The site on this head-to-tail adaptor from Alphaproteobacteria posed a problem of mixed chemistry. Its largely helical surface set aliphatic side chains and methionines among tyrosines, arginines and a lysine, so a partner had to cover greasy patches without burying polar groups unpaired. The starting binder was a 65-residue miniprotein with three helices. Every structure here was predicted, and every change in binding was judged from those predictions rather than by experiment.

Target sequence: MSTTIDQVEGVPASYPTTTPTVSAAVWQRLESYIAYRFTPRAVVWTVEGPGEWHPPLAPAVISKIEIWSDGAWSDITANAPDASPLGGYCLPGCGPYKFTASVGDGMTLPAIVAEAAQRLSAYMAAKPGTPGARSERIEAGSISIQRTRSESWMAAAIQNSGAADLLRNYRRV

Starting binder: HRRYKYKDPAGRRMLEEQERILRALGIESEEEIDRIMDLFDSMYEETGDRRMVRGFFMFFLSWIL

Modelled complex:
């Protein structure tokens, strides 16, 4: 029912320190596929109600809530919408609402997540667009797919491989 | 082959689906499948967080495709 219509995510001061180092670029790309942030950054969401809303990123600490009223943002933090125990809000009206938050505060990076980032980074470095990986993974349909390197090519490769149904739930995260 | 038997049902289903996706994408080496799936299996075992594991899996797929 509620809809997040805008997300403005700030740049964090740092990314997690790992040994060996995982570059900021790899962390940024990884963060585009997950809803978790492991170092602090500011985030502002604009949300259209009514209905239940949960922050799309975690862990989130909401510091200010505003509603658009009479051509201006009015601070309603002291009279916030009803919260749920699971960290969301029940928005009584259409709003729109603006949520000001910090995301990634106090997050202790699980050791296995650090290792996963390191292993995936190493895998990527060892096979940086490996010719065999791209062409051989499409070898059953290699002639028709080998020439496409866009995100539409990735969607087509998933469809041609028969993996699309298996991946449907993954696309919504 | 069936190393996820002792996982909870939802976690087992997730890991089995991930393995099937890798095979459907043409990864046929059991050694490579084992190496890849060991990572996501371990991540789920340590975190219990299917959403996080799925996100890392999608990141991995975005690289190999």
């Amino acid at each position: 029912m509620s809809t997040t219509i805008d997300q403005v995510e700030g740049v964090p001061a740092s990314y997690p320190t790992t040994t060996p180092t995982v570059s900021a670029a790899v962390w940024q790309r990884l963060e585009s596929y997950i809803a978790y942030r492991f170092t602090p950054r500011a985030v502002v969401w604009t949300v259209e109600g009514p209905g239940e809303w949960h922050p799309p990123l975690a862990p989130a600490v909401i510091s200010k809530i505003e509603i658009w009223s009479d051509g201006a943002w009015s601070d309603i933090t002291a009279n916030a919408p009803d919260a749920s125990p699971l960290g969301g809000y029940c928005l009584p009206g259409c709003g729109p609402y603006k949520f000001t938050a910090s995301v990634g505060d106090g997050m202790t990076l699980p050791a296995i997540v650090a290792e996963a980032a390191q292993r995936l980074s190493a895998y990527m470095a060892a096979k940086p667009g490996t010719p065999g990986a791209r062409s051989e993974r499409i070898e059953a349909g290699s002639i028709s797919i080998q020439r496409t390197r866009s995100e539409s090519w990735m969607a087509a490769a998933i469809q041609n491989s028969g993996a699309a149904d298996l991946l449907r739930n993954y696309r919504r995260v | 082959h069936r190393r996820y038997k002792y996982k909870d049902p939802a976690g087992r289903r997730m890991l089995e689906e991930q393995e099937r996706i890798l095979r459907a994408l043409g990864i046929e080496s059991e050694e490579e499948i084992d190496r890849i799936m060991d990572l996501f299996d371990s991540m789920y075992e340590e975190t219990g967080d299917r959403r996080m594991v799925r996100g890392f899996f999608m990141f991995f797929l975005s690289w190999i495709l």

In the starting model, the binder's third helix laid an aromatic-rich face against the target, with the first and second helices alongside. A script chose the substitutions, all in the binder, and each variant was compared with the working design, the best found up to that point.

## Variant 1: L39V

With L39V, computed binding went up. In the binder's second helix, valine kept leucine's contacts with target A116, R119 and L120. Binder E32 and I36 now rested against target Y123, and binder F40 against target L120, although W63 and I64 lost contacts. The shorter side chain may have let the helix settle closer. L39V entered the working design.

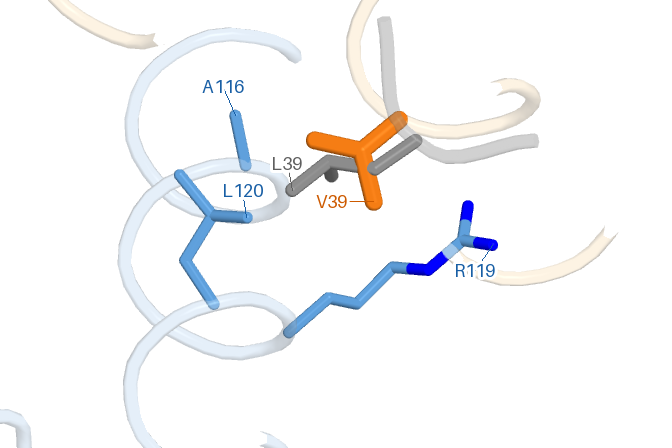
L39V beside target A116, R119 and L120, with the old side chain gray, the new one orange and target residues blue. Dashes in these pictures mark polar contacts in a single prediction; a bond that most other predictions lack is treated as absent in the text.

## Variant 2: M43Y and F56L

M43Y with F56L sent computed binding sharply down, and the complex could not be modelled reliably. Binder M43 had only grazed the target, whereas F56, in the third helix, had covered target L30, I34, V113, A116, A117 and L120. Leucine probably underfilled that hydrophobic patch, though the bulky tyrosine could also have interfered.

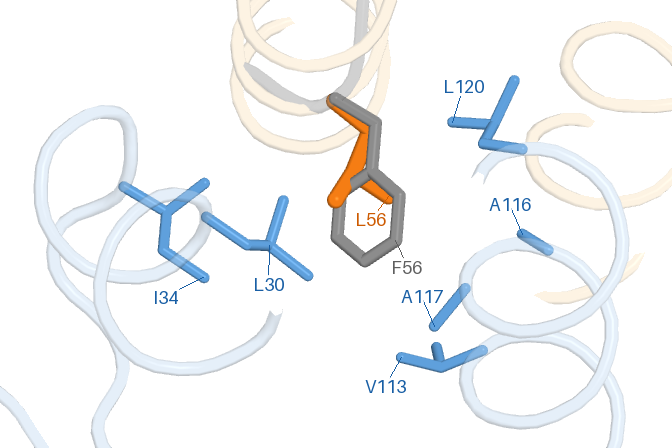
F56L laid onto the earlier design's pose, with target L30, I34, V113, A116, A117 and L120.

## Variant 3: G55V and I64T

Computed binding fell steeply with G55V and I64T, leaving the binder's placement uncertain. Both sites lay in its third helix, G55 just within reach of target Y33 and I34, and I64 without a consistent partner. A branched side chain may not have fitted where glycine had been, and both new residues are relatively poor helix formers.

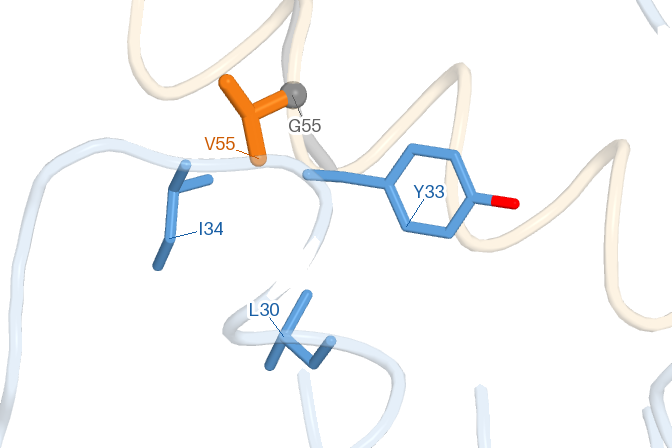
G55V laid onto the earlier design's pose, near target L30, Y33 and I34.

## Variant 4: E17A and S42F

Pairing E17A with S42F brought computed binding far down. In the first helix, alanine exchanged faint contacts with target L166 and Y170 for one with S161. In the second, phenylalanine reached target I112 and R119, but binder D38 lost its salt bridge to that arginine. The added ring may have disturbed the charge pair.

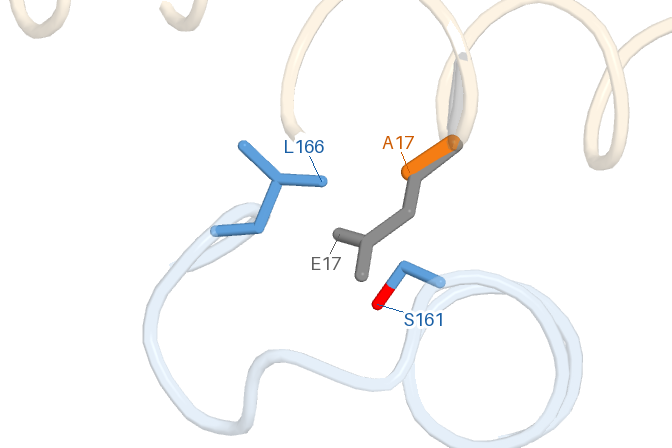
E17A near target S161 and L166, with the old binder laid onto the new pose.

## Variant 5: R20Y and G55F

R20Y and G55F together caused a large drop in computed binding, with no dependable docking. Binder R20 had only skimmed target L166 from the first helix. As in variant 3, a side chain had been added at G55, suggesting little room beside target Y33 and I34, though neither variant tested that alone.

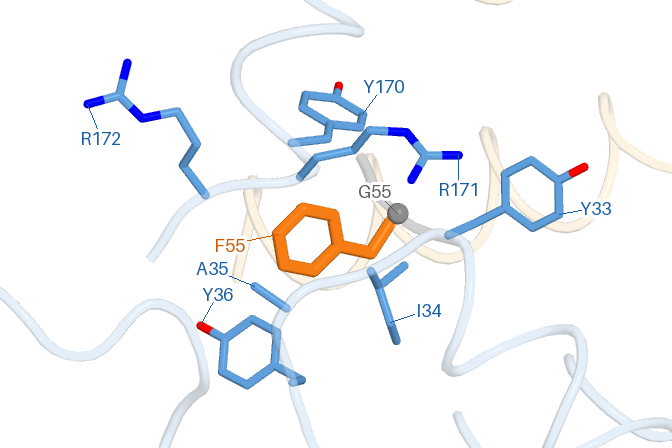
G55F with target Y33, I34, Y36, Y170 and their neighbours.

## Variant 6: R13E and F40G

Computed binding went down heavily after R13E and F40G, and no clear binding mode emerged. Binder R13 had lacked a regular target partner, while F40 had leaned on target L120. Glycine removed that ring and probably loosened the second helix, making it the likelier cause, although the charge reversal might have contributed.

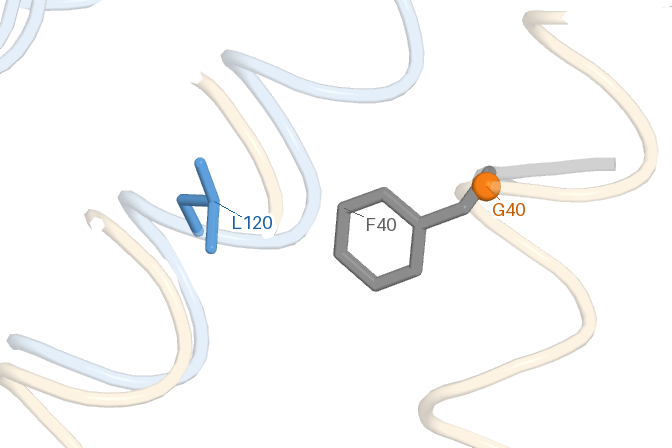
F40G opposite target L120.

## Variant 7: M14L and I64K

Under M14L and I64K, computed binding went down. Leucine in the first helix met target Y170 more fully than methionine had, the new lysine brushed target Y123, and binder W63 regained target R29. These gains did not explain the decline. One possibility was that lysine sat poorly near the like charge of target R134.

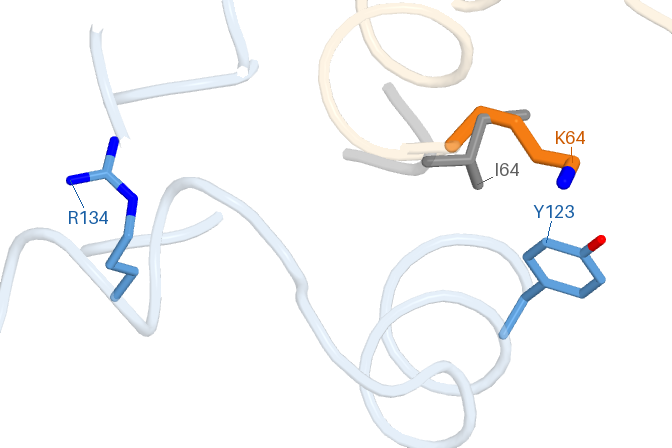
I64K near target Y123 and R134.

## Variant 8: I27T and M58E

The combination of I27T and M58E raised computed binding. In the loop after the first helix, threonine lay against target W153, where isoleucine had only grazed Y123. In the third helix, glutamate kept methionine's contact with target Y33 and traded Y170 for a salt bridge to R171. Binder E28 also gained a hydrogen bond to target Y123 and a salt bridge to K127, while binder I21 reached target Y170.

Better pairing with the target's basic residues may have helped, but neither substitution could be credited separately. Both were carried forward.

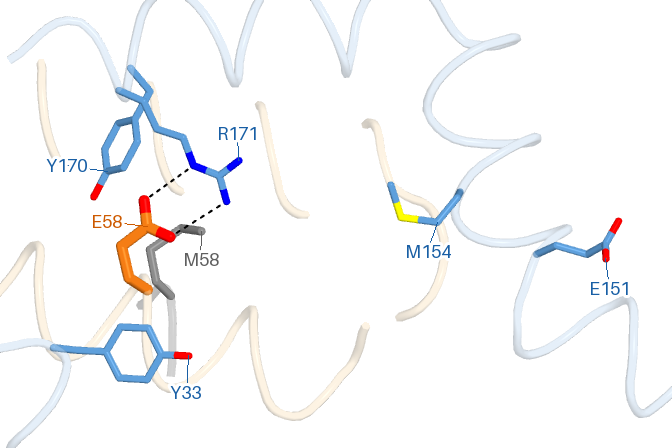
M58E among target Y33, E151, M154, Y170 and R171.

## Variant 9: E17P and I64V

E17P plus I64V lowered computed binding greatly. Proline touched target L166 and Y170, but the binder shifted, its I21 losing both those residues and its F57 losing Y170. Position 64 also gave up a backbone hydrogen bond to target R149. Lacking a backbone NH, proline may have distorted the first helix.

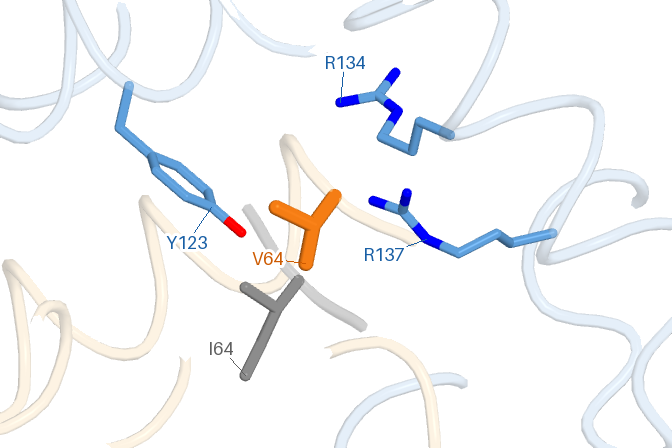
I64V with target Y123, R134 and R137.

## Variant 10: E46D and F60M

A steep fall in computed binding followed E46D and F60M, and the model found no convincing complex. Binder E46 had rested on target I112 from the second helix, and F60 on target Y123 and M124 from the third. Aspartate has less reach than glutamate and methionine lacks a flat ring, so either could have weakened the packing.

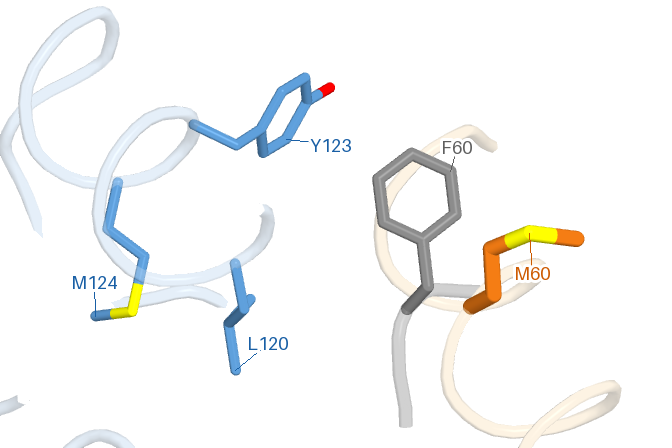
F60M beside target L120, Y123 and M124.

## Variant 11: E46R and F59L

With E46R and F59L, computed binding dropped a long way and the docking became unreliable. Binder F59 had spanned target R29, L30, Y33, L120 and M124, a broad surface that leucine would probably cover less well. Arginine also reversed the charge next to target I112, so the cause remained ambiguous.

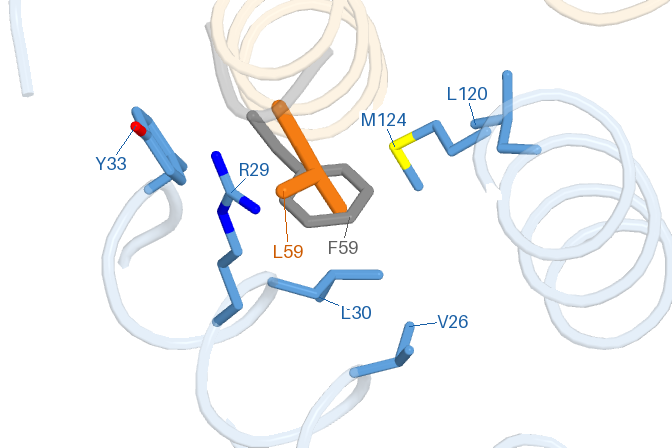
F59L surrounded by target V26, R29, L30, Y33, L120 and M124.

## Variant 12: E17D and F60L

E17D with F60L took computed binding down. Aspartate sat more closely against target Y170, and binder S42 picked up target I112. At position 60, however, leucine kept target Y123 and lost M124, suggesting that it could not bridge them as the ring had.

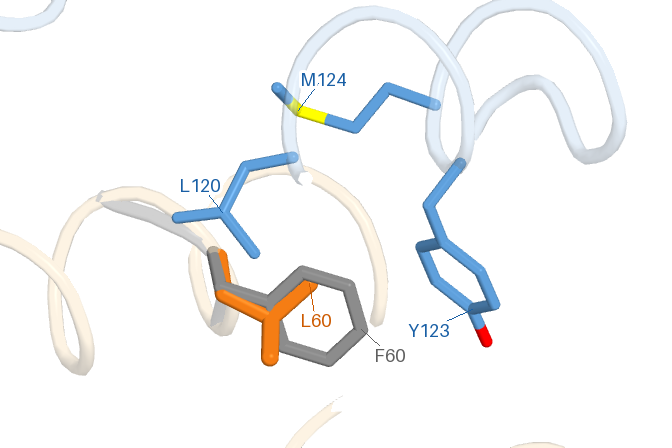
F60L with target L120, Y123 and M124.

## Variant 13: E28L and W63Y

Computed binding went far down when E28L accompanied W63Y. Leucine in the binder's loop could form neither glutamate's hydrogen bond to target Y123 nor its salt bridge to K127. Tyrosine, near the end of the third helix, stayed on target M124 and hydrogen-bonded to its backbone, but lost tryptophan's contacts with target V26 and R29. Either loss could have been costly.

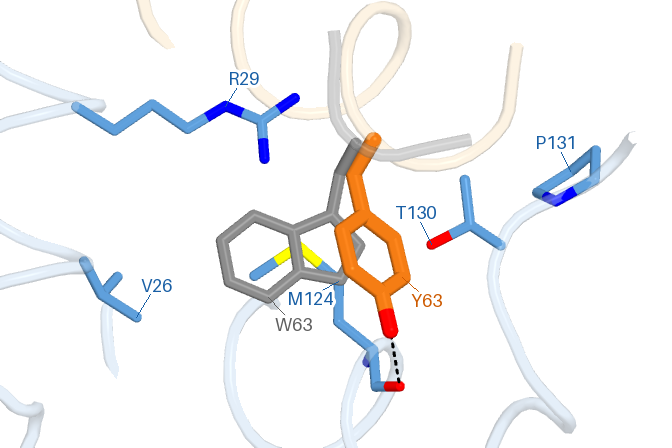
W63Y near target V26, R29, M124, T130 and P131.

## Variant 14: E32M and F56I

E32M and F56I produced a large decrease in computed binding. Methionine in the second helix stayed against target Y123 but could not keep the salt bridge to K127. Isoleucine made only glancing contact with the patch around target L30, I34 and V113. Together with variant 2, this suggested that position 56 needed more than a smaller aliphatic group.

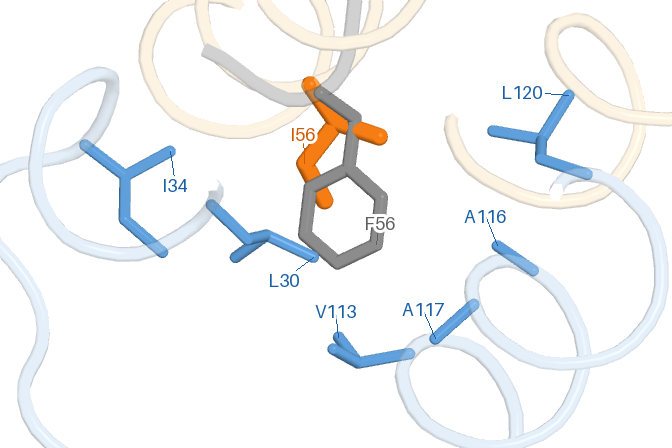
F56I facing target L30, I34, V113, A116, A117 and L120.

## Variant 15: D49E and F57R

After D49E and F57R, computed binding was much lower and the binder had no trustworthy position. Its D49, in the loop before the third helix, had hydrogen-bonded to target Y36, and its F57 had lain against target Y170. A longer acid may have overshot the first partner, while arginine put a flexible, charged group against the second.

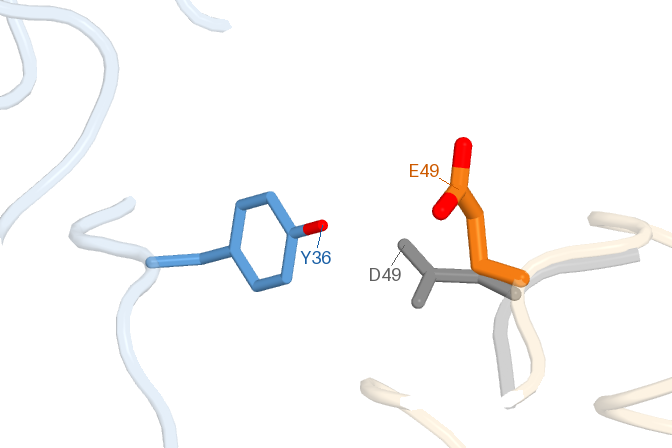
D49E laid onto the earlier design's pose, beside target Y36.

## Variant 16: L25A and E32G

Computed binding rose with L25A and E32G. Alanine at the end of the first helix gave up target A163 and only brushed S161. Glycine lost the salt bridge to target K127 and most contact with Y123. Elsewhere, binder E28 settled against target Y123, L61 reached target M154 and W63 reached target S121, although the E58 bridge to target R171 and the W63 contact with target R29 disappeared.

Trimming these side chains may have let their neighbours seat better. Evidently E32's salt bridge was dispensable here, which pointed toward F56I as the trouble in variant 14. Both substitutions joined the working design.

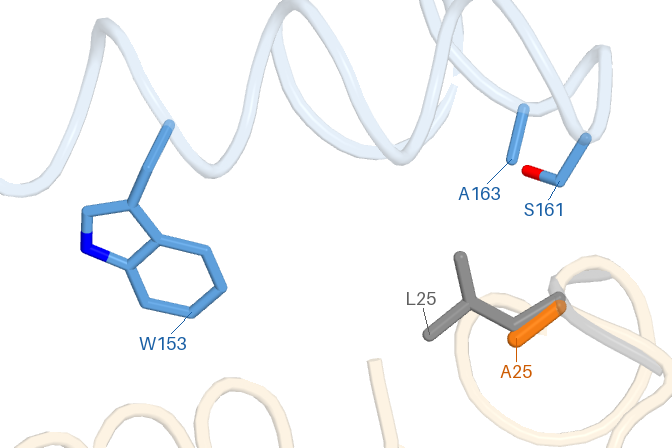
L25A near target W153, S161 and A163.

## Variant 17: A25Q and L61Y

A25Q combined with L61Y drove computed binding down sharply. Glutamine grazed target W153, and tyrosine in the third helix met that same residue instead of leucine's partner, M154. The binder moved, and its W63 lost target S121 and I138. The extra bulk may have pushed it out of place.

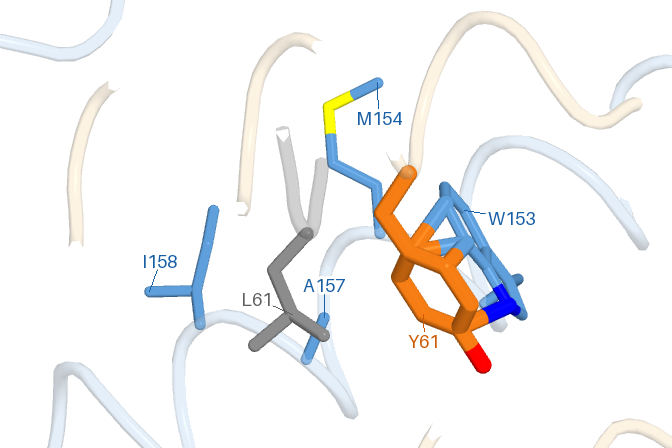
L61Y among target W153, M154, A157 and I158.

## Variant 18: E46Q and F60L

For E46Q with F60L, computed binding fell markedly. Glutamine preserved the contact with target I112, while leucine held target L120 and M124 but lost Y123. Binder F56 and W63 picked up contacts, but L61 left target M154 and W63 left target S121. As in variant 12, leucine covered only part of phenylalanine's site, though the lost charge at position 46 might also have mattered.

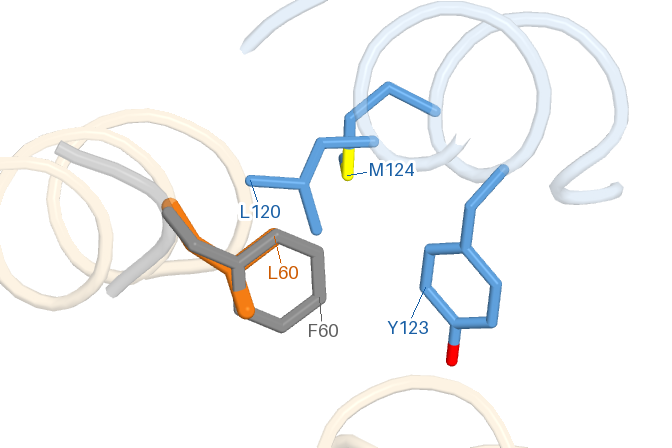
F60L against target L120, Y123 and M124.

## Variant 19: E58W and L61N

E58W and L61N left computed binding far lower. Tryptophan kept target Y33 and reached I158 and A163 in place of M154, which the polar asparagine only skimmed. The binder shifted, its W63 losing target I138 while regaining R29, and its L65 meeting target E151. Both replacements tried for L61 thus coincided with poorer coverage of target M154 and a displaced binder.

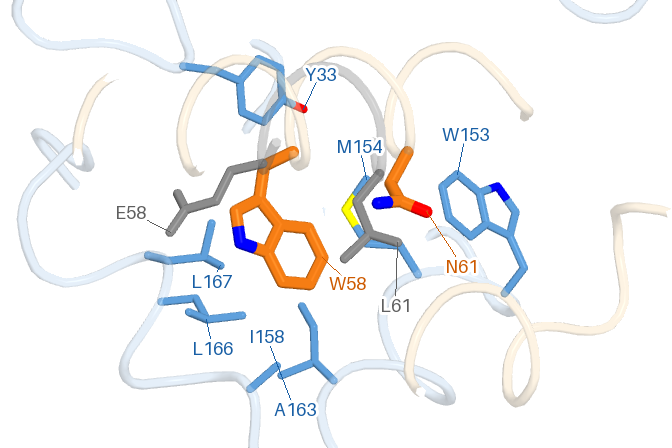
E58W and L61N with target Y33, W153, M154, I158, A163, L166 and L167.

## What the predictions favored

The best design overall was variant 16, carrying L25A, I27T, E32G, L39V and M58E. Its computed binding was far above that of the start, and its interface was modelled with confidence.

Final binder: HRRYKYKDPAGRRMLEEQERILRAAGTESEEGIDRIMDVFDSMYEETGDRRMVRGFFEFFLSWIL

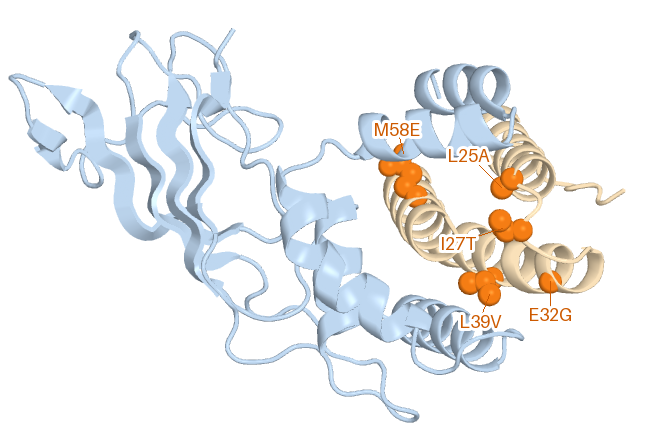
The final complex, with the target pale blue, the binder pale orange and side chains that differ from the start shown as orange spheres.

The predictions favored large aromatic residues along the binder's third helix: F56 over target L30, I34, V113 and A116; F57 against target Y170; F59 among target V26, R29, L30 and Y33; F60 across target L120, Y123 and M124; and W63 against target V26, S121, M124 and I138. Binder F40 on target L120 and L61 on target M154 extended this hydrophobic core. Every variant replacing one of these had lower computed binding, although each carried a second substitution.

Around the core, the favored design matched polar groups to specific partners: binder E28 with target Y123 and K127, D38 with target R119, D49 with target Y36, and S62 with target R29 and Y33. It kept glutamate at binder positions 46 and 58, and small residues at 25, 32 and 55. Valine in place of leucine at position 39 was the only gain traced to a single substitution.

The predictions argued against shrinking the aromatic anchors, adding bulk at binder positions 42, 55 or 61, putting proline in the first helix, or stripping E28 of its charge. They favored an intact aromatic face with compact neighbours and well-placed acids at its edge.